Client: How can a small binder grip a surface where greasy side chains sit among charged and polar ones? The target is a bacterial N-acetyltransferase domain-containing protein, and I have a 64-residue minibinder.

Target sequence: MTSMIATKRLYLRQWQASDRARFAEMNADPKVMAYFPKLLTPALSNTIANKCQKLIEEHGWGFWVVARKDGADKSDDFIGMVGLNNAHADMPFAPAVEIGWRLHKDYWGLGYATEAARAALDFAFTELALEDVVSFTAVINQRSQKLMQRLGMTDTQDNFSHPMLDADHRLAEHVLYKITRQQWQALIV

Starting binder: MTEEEKRKAKAMTDELMDNYIKDAIEDEGSDASYEELKAIEIKDLRLFWYSDETDYALNEIAKE

A model of the two together, with the target as the first chain:
Amino acid sequence: MTSMIATKRLYLRQWQASDRARFAEMNADPKVMAYFPKLLTPALSNTIANKCQKLIEEHGWGFWVVARKDGADKSDDFIGMVGLNNAHADMPFAPAVEIGWRLHKDYWGLGYATEAARAALDFAFTELALEDVVSFTAVINQRSQKLMQRLGMTDTQDNFSHPMLDADHRLAEHVLYKITRQQWQALIV
Amino acid sequence: MTEEEKRKAKAMTDELMDNYIKDAIEDEGSDASYEELKAIEIKDLRLFWYSDETDYALNEIAKE
Repeated sequence: MTSMIATKRLYLRQWQASDRARFAEMNADPKVMAYFPKLLTPALSNTIANKCQKLIEEHGWGFWVVARKDGADKSDDFIGMVGLNNAHADMPFAPAVEIGWRLHKDYWGLGYATEAARAALDFAFTELALEDVVSFTAVINQRSQKLMQRLGMTDTQDNFSHPMLDADHRLAEHVLYKITRQQWQALIV
Repeated sequence: MTEEEKRKAKAMTDELMDNYIKDAIEDEGSDASYEELKAIEIKDLRLFWYSDETDYALNEIAKE
């Protein structure tokens, strides 16, 4: 029913009830949420987790939980979320499938986001047979742009203003990166 | 969107709204009214999950 993707150190898996508390902690952290419009309350965080869970149930893919494989404590393996989503039709680059990520800060700098995102891209280009995948973030989010570059994505130079933010909001201007199936195949040879 | 996609989106979002309001009251101790919580969730969910089906469902809920 629900796909689970395995990497060297990680699973990309379906949401579980025990993930809610860790996800809420992450979404209340101003360092994690520095490039999002505001921190989430636990109720809103649960809504997002519940929506991710339902969409994976419906489609077999979406924004998965990233979980560590190591056997330290299986009830506490949550490190964040990585996955794929359909872009809103109002986006200037739509129709498109986006890739995104958000990890708890304790798991930054260990290569986990790159490892998980590579697995999601592999899923996108094999199981979904997509021709390309996009990613976008605020222009001031250098950390995520570096990850996009590490994945082999290229800056389209087609910046846009996020439809849900006021034009003068510090996060309004977004950069758009893209990777094609051909580019991906050349990287994994 | 097909009529089936609309029905699924509405049903999913209704359940998300019900759970949000329950969590806000029971877990966070909110003293906001049902209508205030509904308005907050409509705004926040649209902001943090910008998608065609969510937008459709939230617009329908806003009419209720």

Consultant: It has to cover nonpolar surface without stranding polar groups that give up their water. The site combines a helical face, including Leu44, Lys51 and Lys54, with loops carrying Phe36, His88, Asp90 and Met164. None of these binders has been made or tested; structures and binding effects alike are computed.

Client: Is the Asp52Thr variant a poorer binder than the starting design?

Consultant: No, it is predicted to be better. Asp52, in the binder's third helix, touches the target's His88 and Ala89 and hydrogen-bonds to both. Threonine keeps only the bond to the Ala89 backbone, and binder Asp55 now lies near the like-charged target Asp90. These contacts don't explain the gain. Thr52 is carried forward.

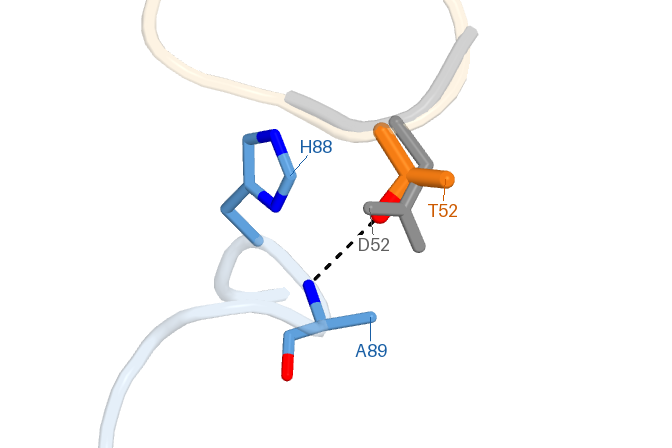
Asp52Thr beside target His88 and Ala89, with the old side chain gray, the new one orange and target residues blue. Here and below, any dashes link polar atoms that lie close in one sampled model; only those that persist from model to model count as bonds in the text.

Client: How does Asp55Glu compare with the best design so far?

Consultant: It probably matches it. Either acid at this third-helix position hydrogen-bonds to target His88 and sits near Asp90, so the extra length leaves the like charges together. Asp55 stays.

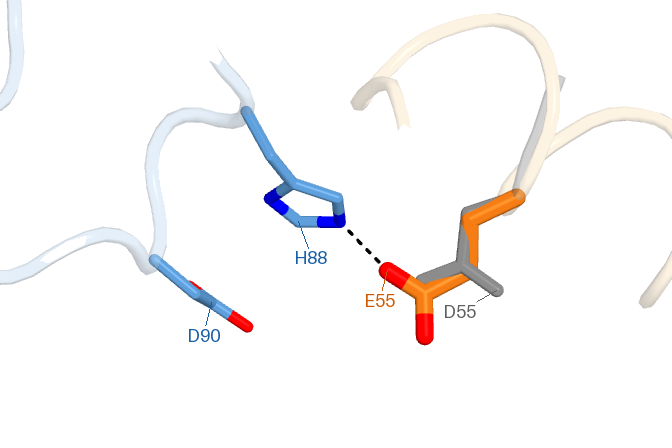
Asp55Glu with target His88 and Asp90.

Client: Should Arg46Leu go into affinity maturation?

Consultant: No, it is predicted to undermine binding severely. Arg46, in the binder's second helix, rests against target Met164. Leucine might seem a natural partner for methionine, but the variant yields no reliable bound structure. Arginine's reach or charge may matter, though that contact alone doesn't explain so large a loss.

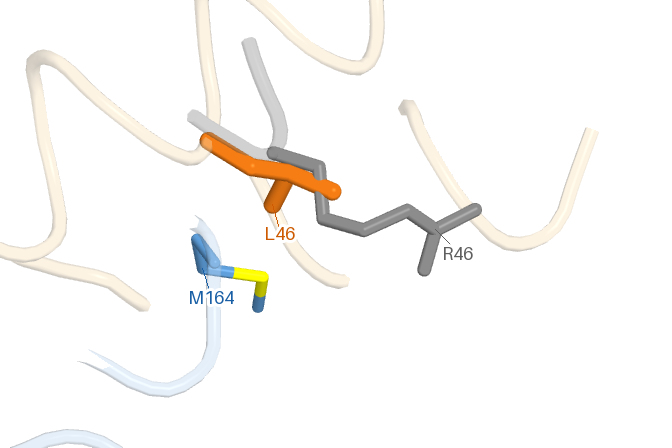
Arg46Leu with target Met164.

Client: What is the net effect of Phe48Tyr?

Consultant: A net loss in predicted binding. Phe48, in the second helix, nestles among the target's Phe36, Pro37, Lys38, Leu40 and Leu44. Tyrosine retains only Phe36 and Leu40, which suggests that this largely nonpolar pocket accommodates the added hydroxyl poorly.

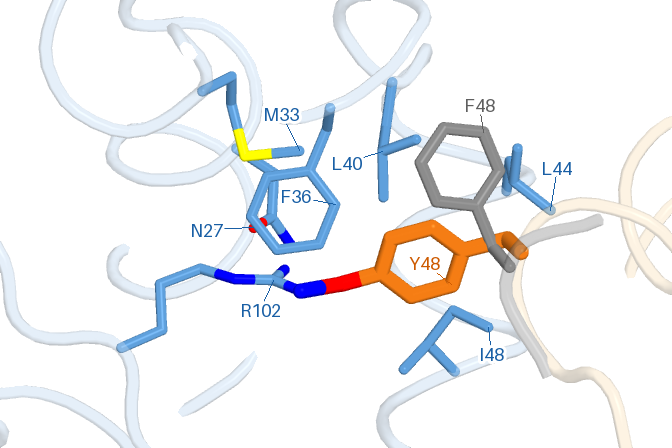
Phe48Tyr among target Asn27, Met33, Phe36, Leu40, Leu44, Ile48 and Arg102.

Client: Is binding enhanced by Glu28Asp?

Consultant: No, it is expected to be essentially unaltered. Glu28, in the binder's first helix, touches target Pro42 and Ala43 and hydrogen-bonds to the Ala43 backbone. The shorter aspartate gives up the Ala43 packing but keeps the rest, which seems to suffice. Glu28 stays.

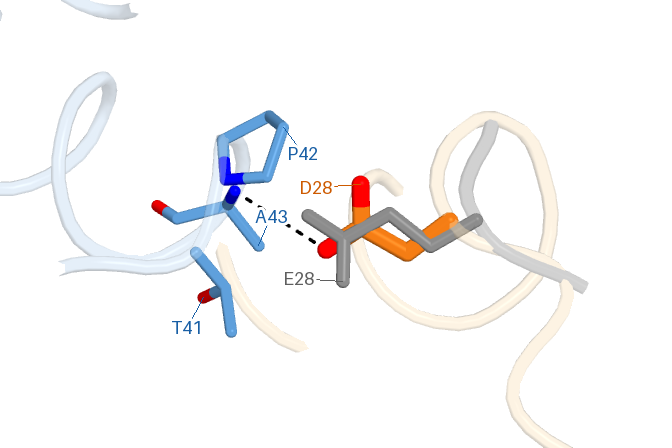
Glu28Asp with target Thr41, Pro42 and Ala43.

Client: Does Thr52Tyr make a poorer binder than the best design so far?

Consultant: Yes, a far poorer one in the predictions. Tyrosine lies against target Ala89 but loses the backbone hydrogen bond that both threonine and aspartate make. I infer that this spot suits a short polar side chain able to bond to the loop.

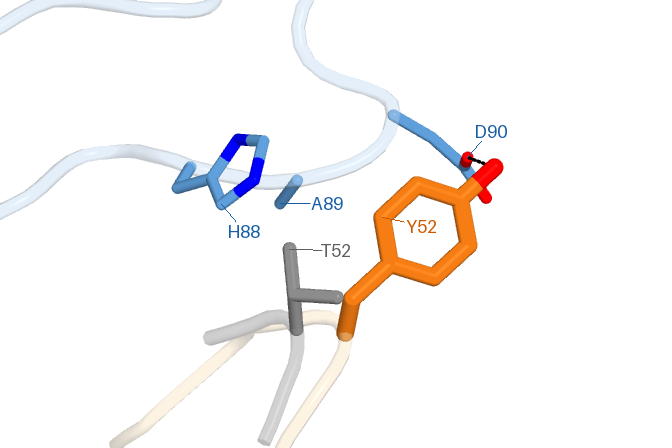
Thr52Tyr beside target His88, Ala89 and Asp90.

Client: How does Asp23Glu affect the binder?

Consultant: It probably performs about as well as the best design so far. Both acids reach from the first helix to hydrogen-bond with target Asn46. The packing against target Ala43 disappears, as does that between binder Glu15 and target Lys54, apparently at little cost. Asp23 stays.

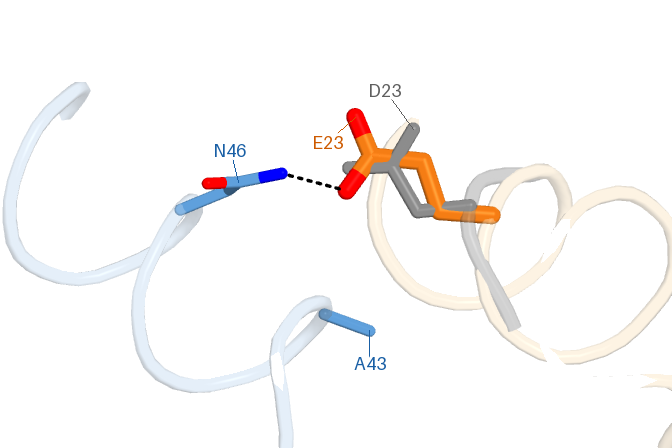
Asp23Glu with target Ala43 and Asn46.

Client: Does Tyr50Trp belong in a maturation round?

Consultant: It is optional, as predicted binding seems unaffected. Tyr50, in the loop between the binder's second and third helices, contacts target His88, Met91, Pro163 and Met164 and hydrogen-bonds to Asp90. Tryptophan covers the same residues, merely touching Asp90, and binder Asp55 is no longer close to that acid. A broad aromatic face may matter more than the hydroxyl. Tyr50 stays.

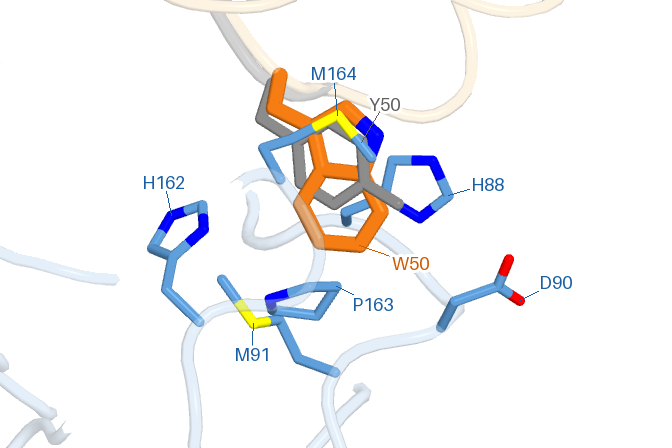
Tyr50Trp among target His88, Asp90, Met91, His162, Pro163 and Met164.

Client: What does Leu45Ile do to binding overall?

Consultant: It brings a large predicted loss. Both isomers sit in the second helix against target Thr47, so the contacts don't account for it. Isoleucine branches closer to the backbone, which might strain the helix or its packing.

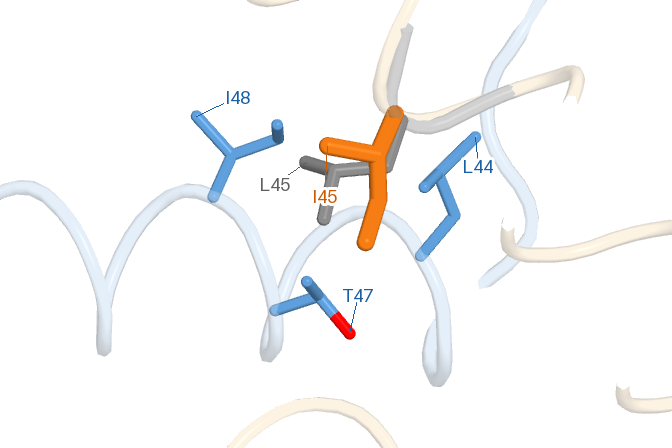
Leu45Ile beside target Leu44, Thr47 and Ile48.

Client: Does Glu15Gln enhance binding?

Consultant: No, the modelled binding is essentially unchanged. Glu15, in the first helix, lies against target Lys54 and forms a salt bridge with it. Glutamine offers a neutral hydrogen bond instead, so the charge pairing appears dispensable. Glu15 stays.

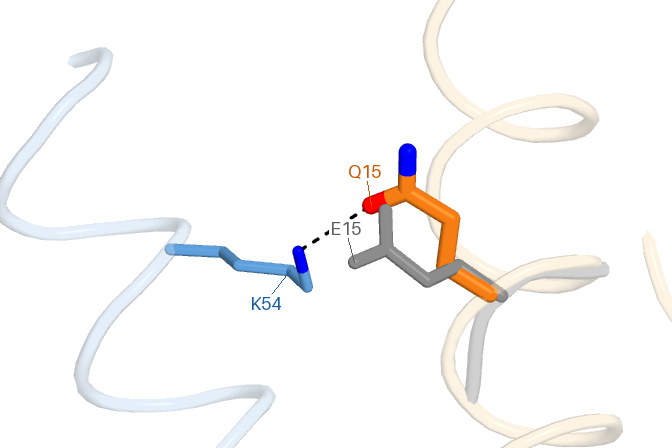
Glu15Gln with target Lys54.

Client: Is the Asp27Ile variant poorer than the best design so far?

Consultant: No, it is predicted to bind better. Asp27, in the first helix, has no lasting contact with the target. Isoleucine settles against target Pro42, and the neighboring binder Glu28 gains a hydrogen bond to target Thr41. Covering the nonpolar proline ring is a plausible reason for the gain. Ile27 is carried forward alongside Thr52.

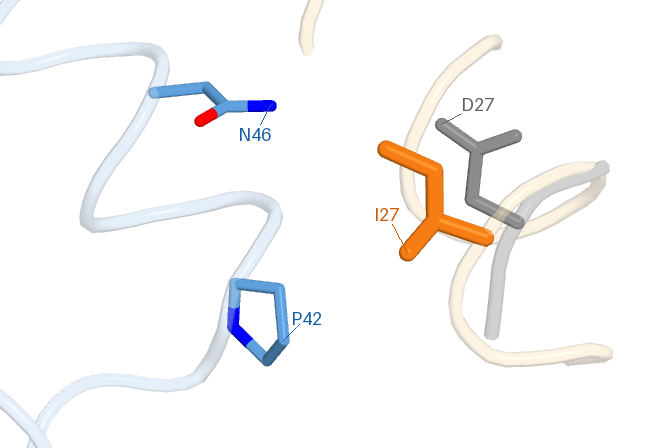
Asp27Ile with target Pro42 and Asn46.

Client: How does Tyr50Leu compare with that design?

Consultant: It probably underperforms it. In this background, Tyr50 contacts target His88, Met91, His162, Pro163 and Met164, without the Asp90 bond. Leucine loses Met91 and His162. Binder Trp49 picks up target Asn85, and binder Thr52 packs against target Ala89, but these do not seem to compensate. Since tryptophan is tolerated, the patch likely needs a large ring.

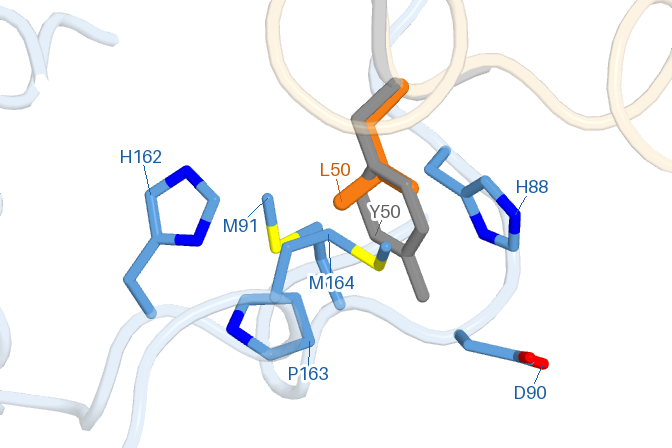
Tyr50Leu among target His88, Asp90, Met91, His162, Pro163 and Met164.

Client: With Ile27 present, should Asp55Glu go into maturation?

Consultant: It is optional; computed binding seems unaffected. As before, either acid bonds to target His88 while remaining close to Asp90. Asp55 stays.

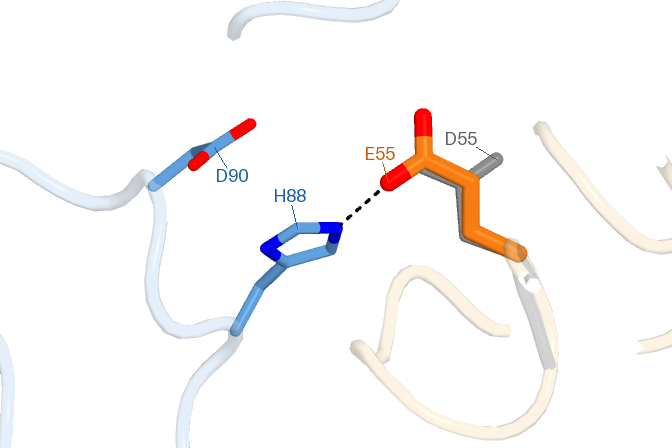
Asp55Glu next to target His88 and Asp90.

Client: And what is the net effect of Glu28Asp next to Ile27?

Consultant: No net effect is predicted. Aspartate preserves the hydrogen bonds to target Thr41 and the Ala43 backbone but stops touching Pro42. Elsewhere, binder Met12 and Trp49 gain contacts with target Lys51 and Asn85 respectively, while binder Leu16 loses target Thr47. The preserved bonds may explain the tolerance. Glu28 stays.

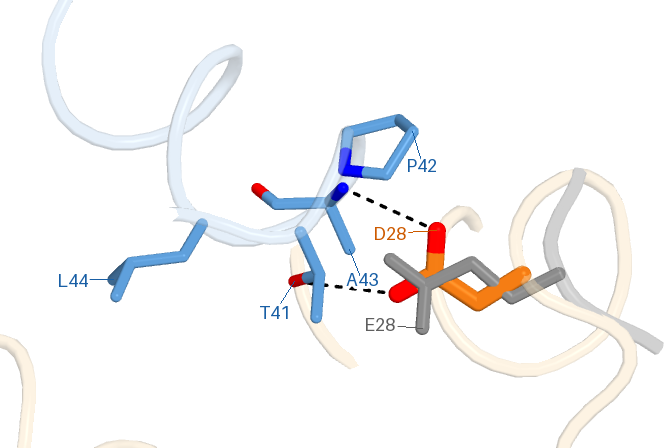
Glu28Asp with target Thr41, Pro42, Ala43 and Leu44.

Client: Is binding enhanced by Phe48Val?

Consultant: No, it is predicted to be greatly diminished. Phenylalanine fills the pocket running from target Phe36 to Leu44, whereas with valine the binder cannot be placed with any confidence. Valine is presumably too small to fill it. Taken with the tyrosine trial, this suggests that both size and a nonpolar tip matter.

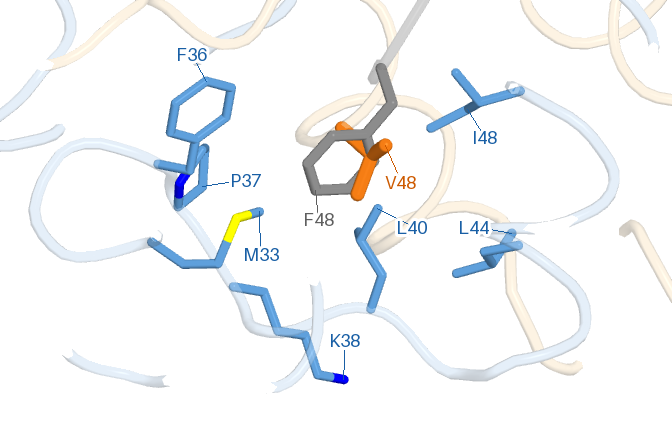
Phe48Val among target Met33, Phe36, Pro37, Lys38, Leu40, Leu44 and Ile48.

Client: Which design comes out best overall?

Consultant: Asp27Ile/Asp52Thr, which is predicted to bind better than the starting design and has a confidently modelled interface.

Final binder: MTEEEKRKAKAMTDELMDNYIKDAIEIEGSDASYEELKAIEIKDLRLFWYSTETDYALNEIAKE

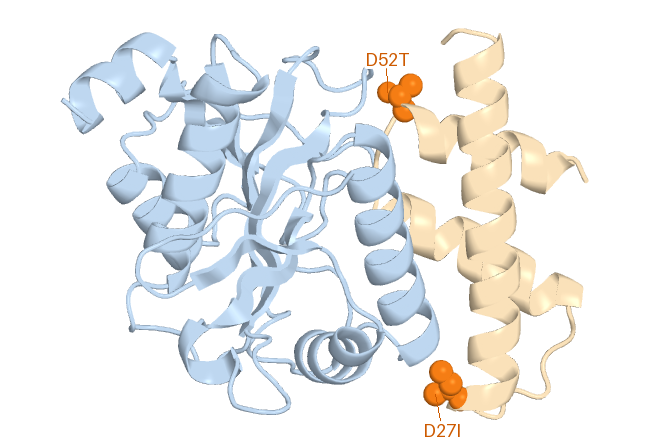
The whole final complex, with the target pale blue, the binder pale orange and the side chains that differ from the start as orange spheres.

Client: So what does this target want from a binder?

Consultant: The predictions favor a core built on the second helix and the following loop: phenylalanine at binder position 48 for the target's Phe36 pocket, leucine at 45 against Thr47, arginine at 46 by Met164, and tyrosine or tryptophan at 50 over the His88 and Pro163 loops. Binder Trp49, Met12 and Leu16 also cover the target's helical face, though no trial probes them.

Around that core, they favor nonpolar isoleucine at binder position 27 against target Pro42, and small, polar threonine at 52 bonding to the Ala89 backbone. Either acid serves at binder positions 23, 28 and 55, and glutamate or glutamine at 15. They argue against shrinking the aromatic side chains at 48 or 50, adding a hydroxyl at 48, putting a bulky ring at 52, or assuming that isoleucine at 45 or leucine at 46 is a safe replacement.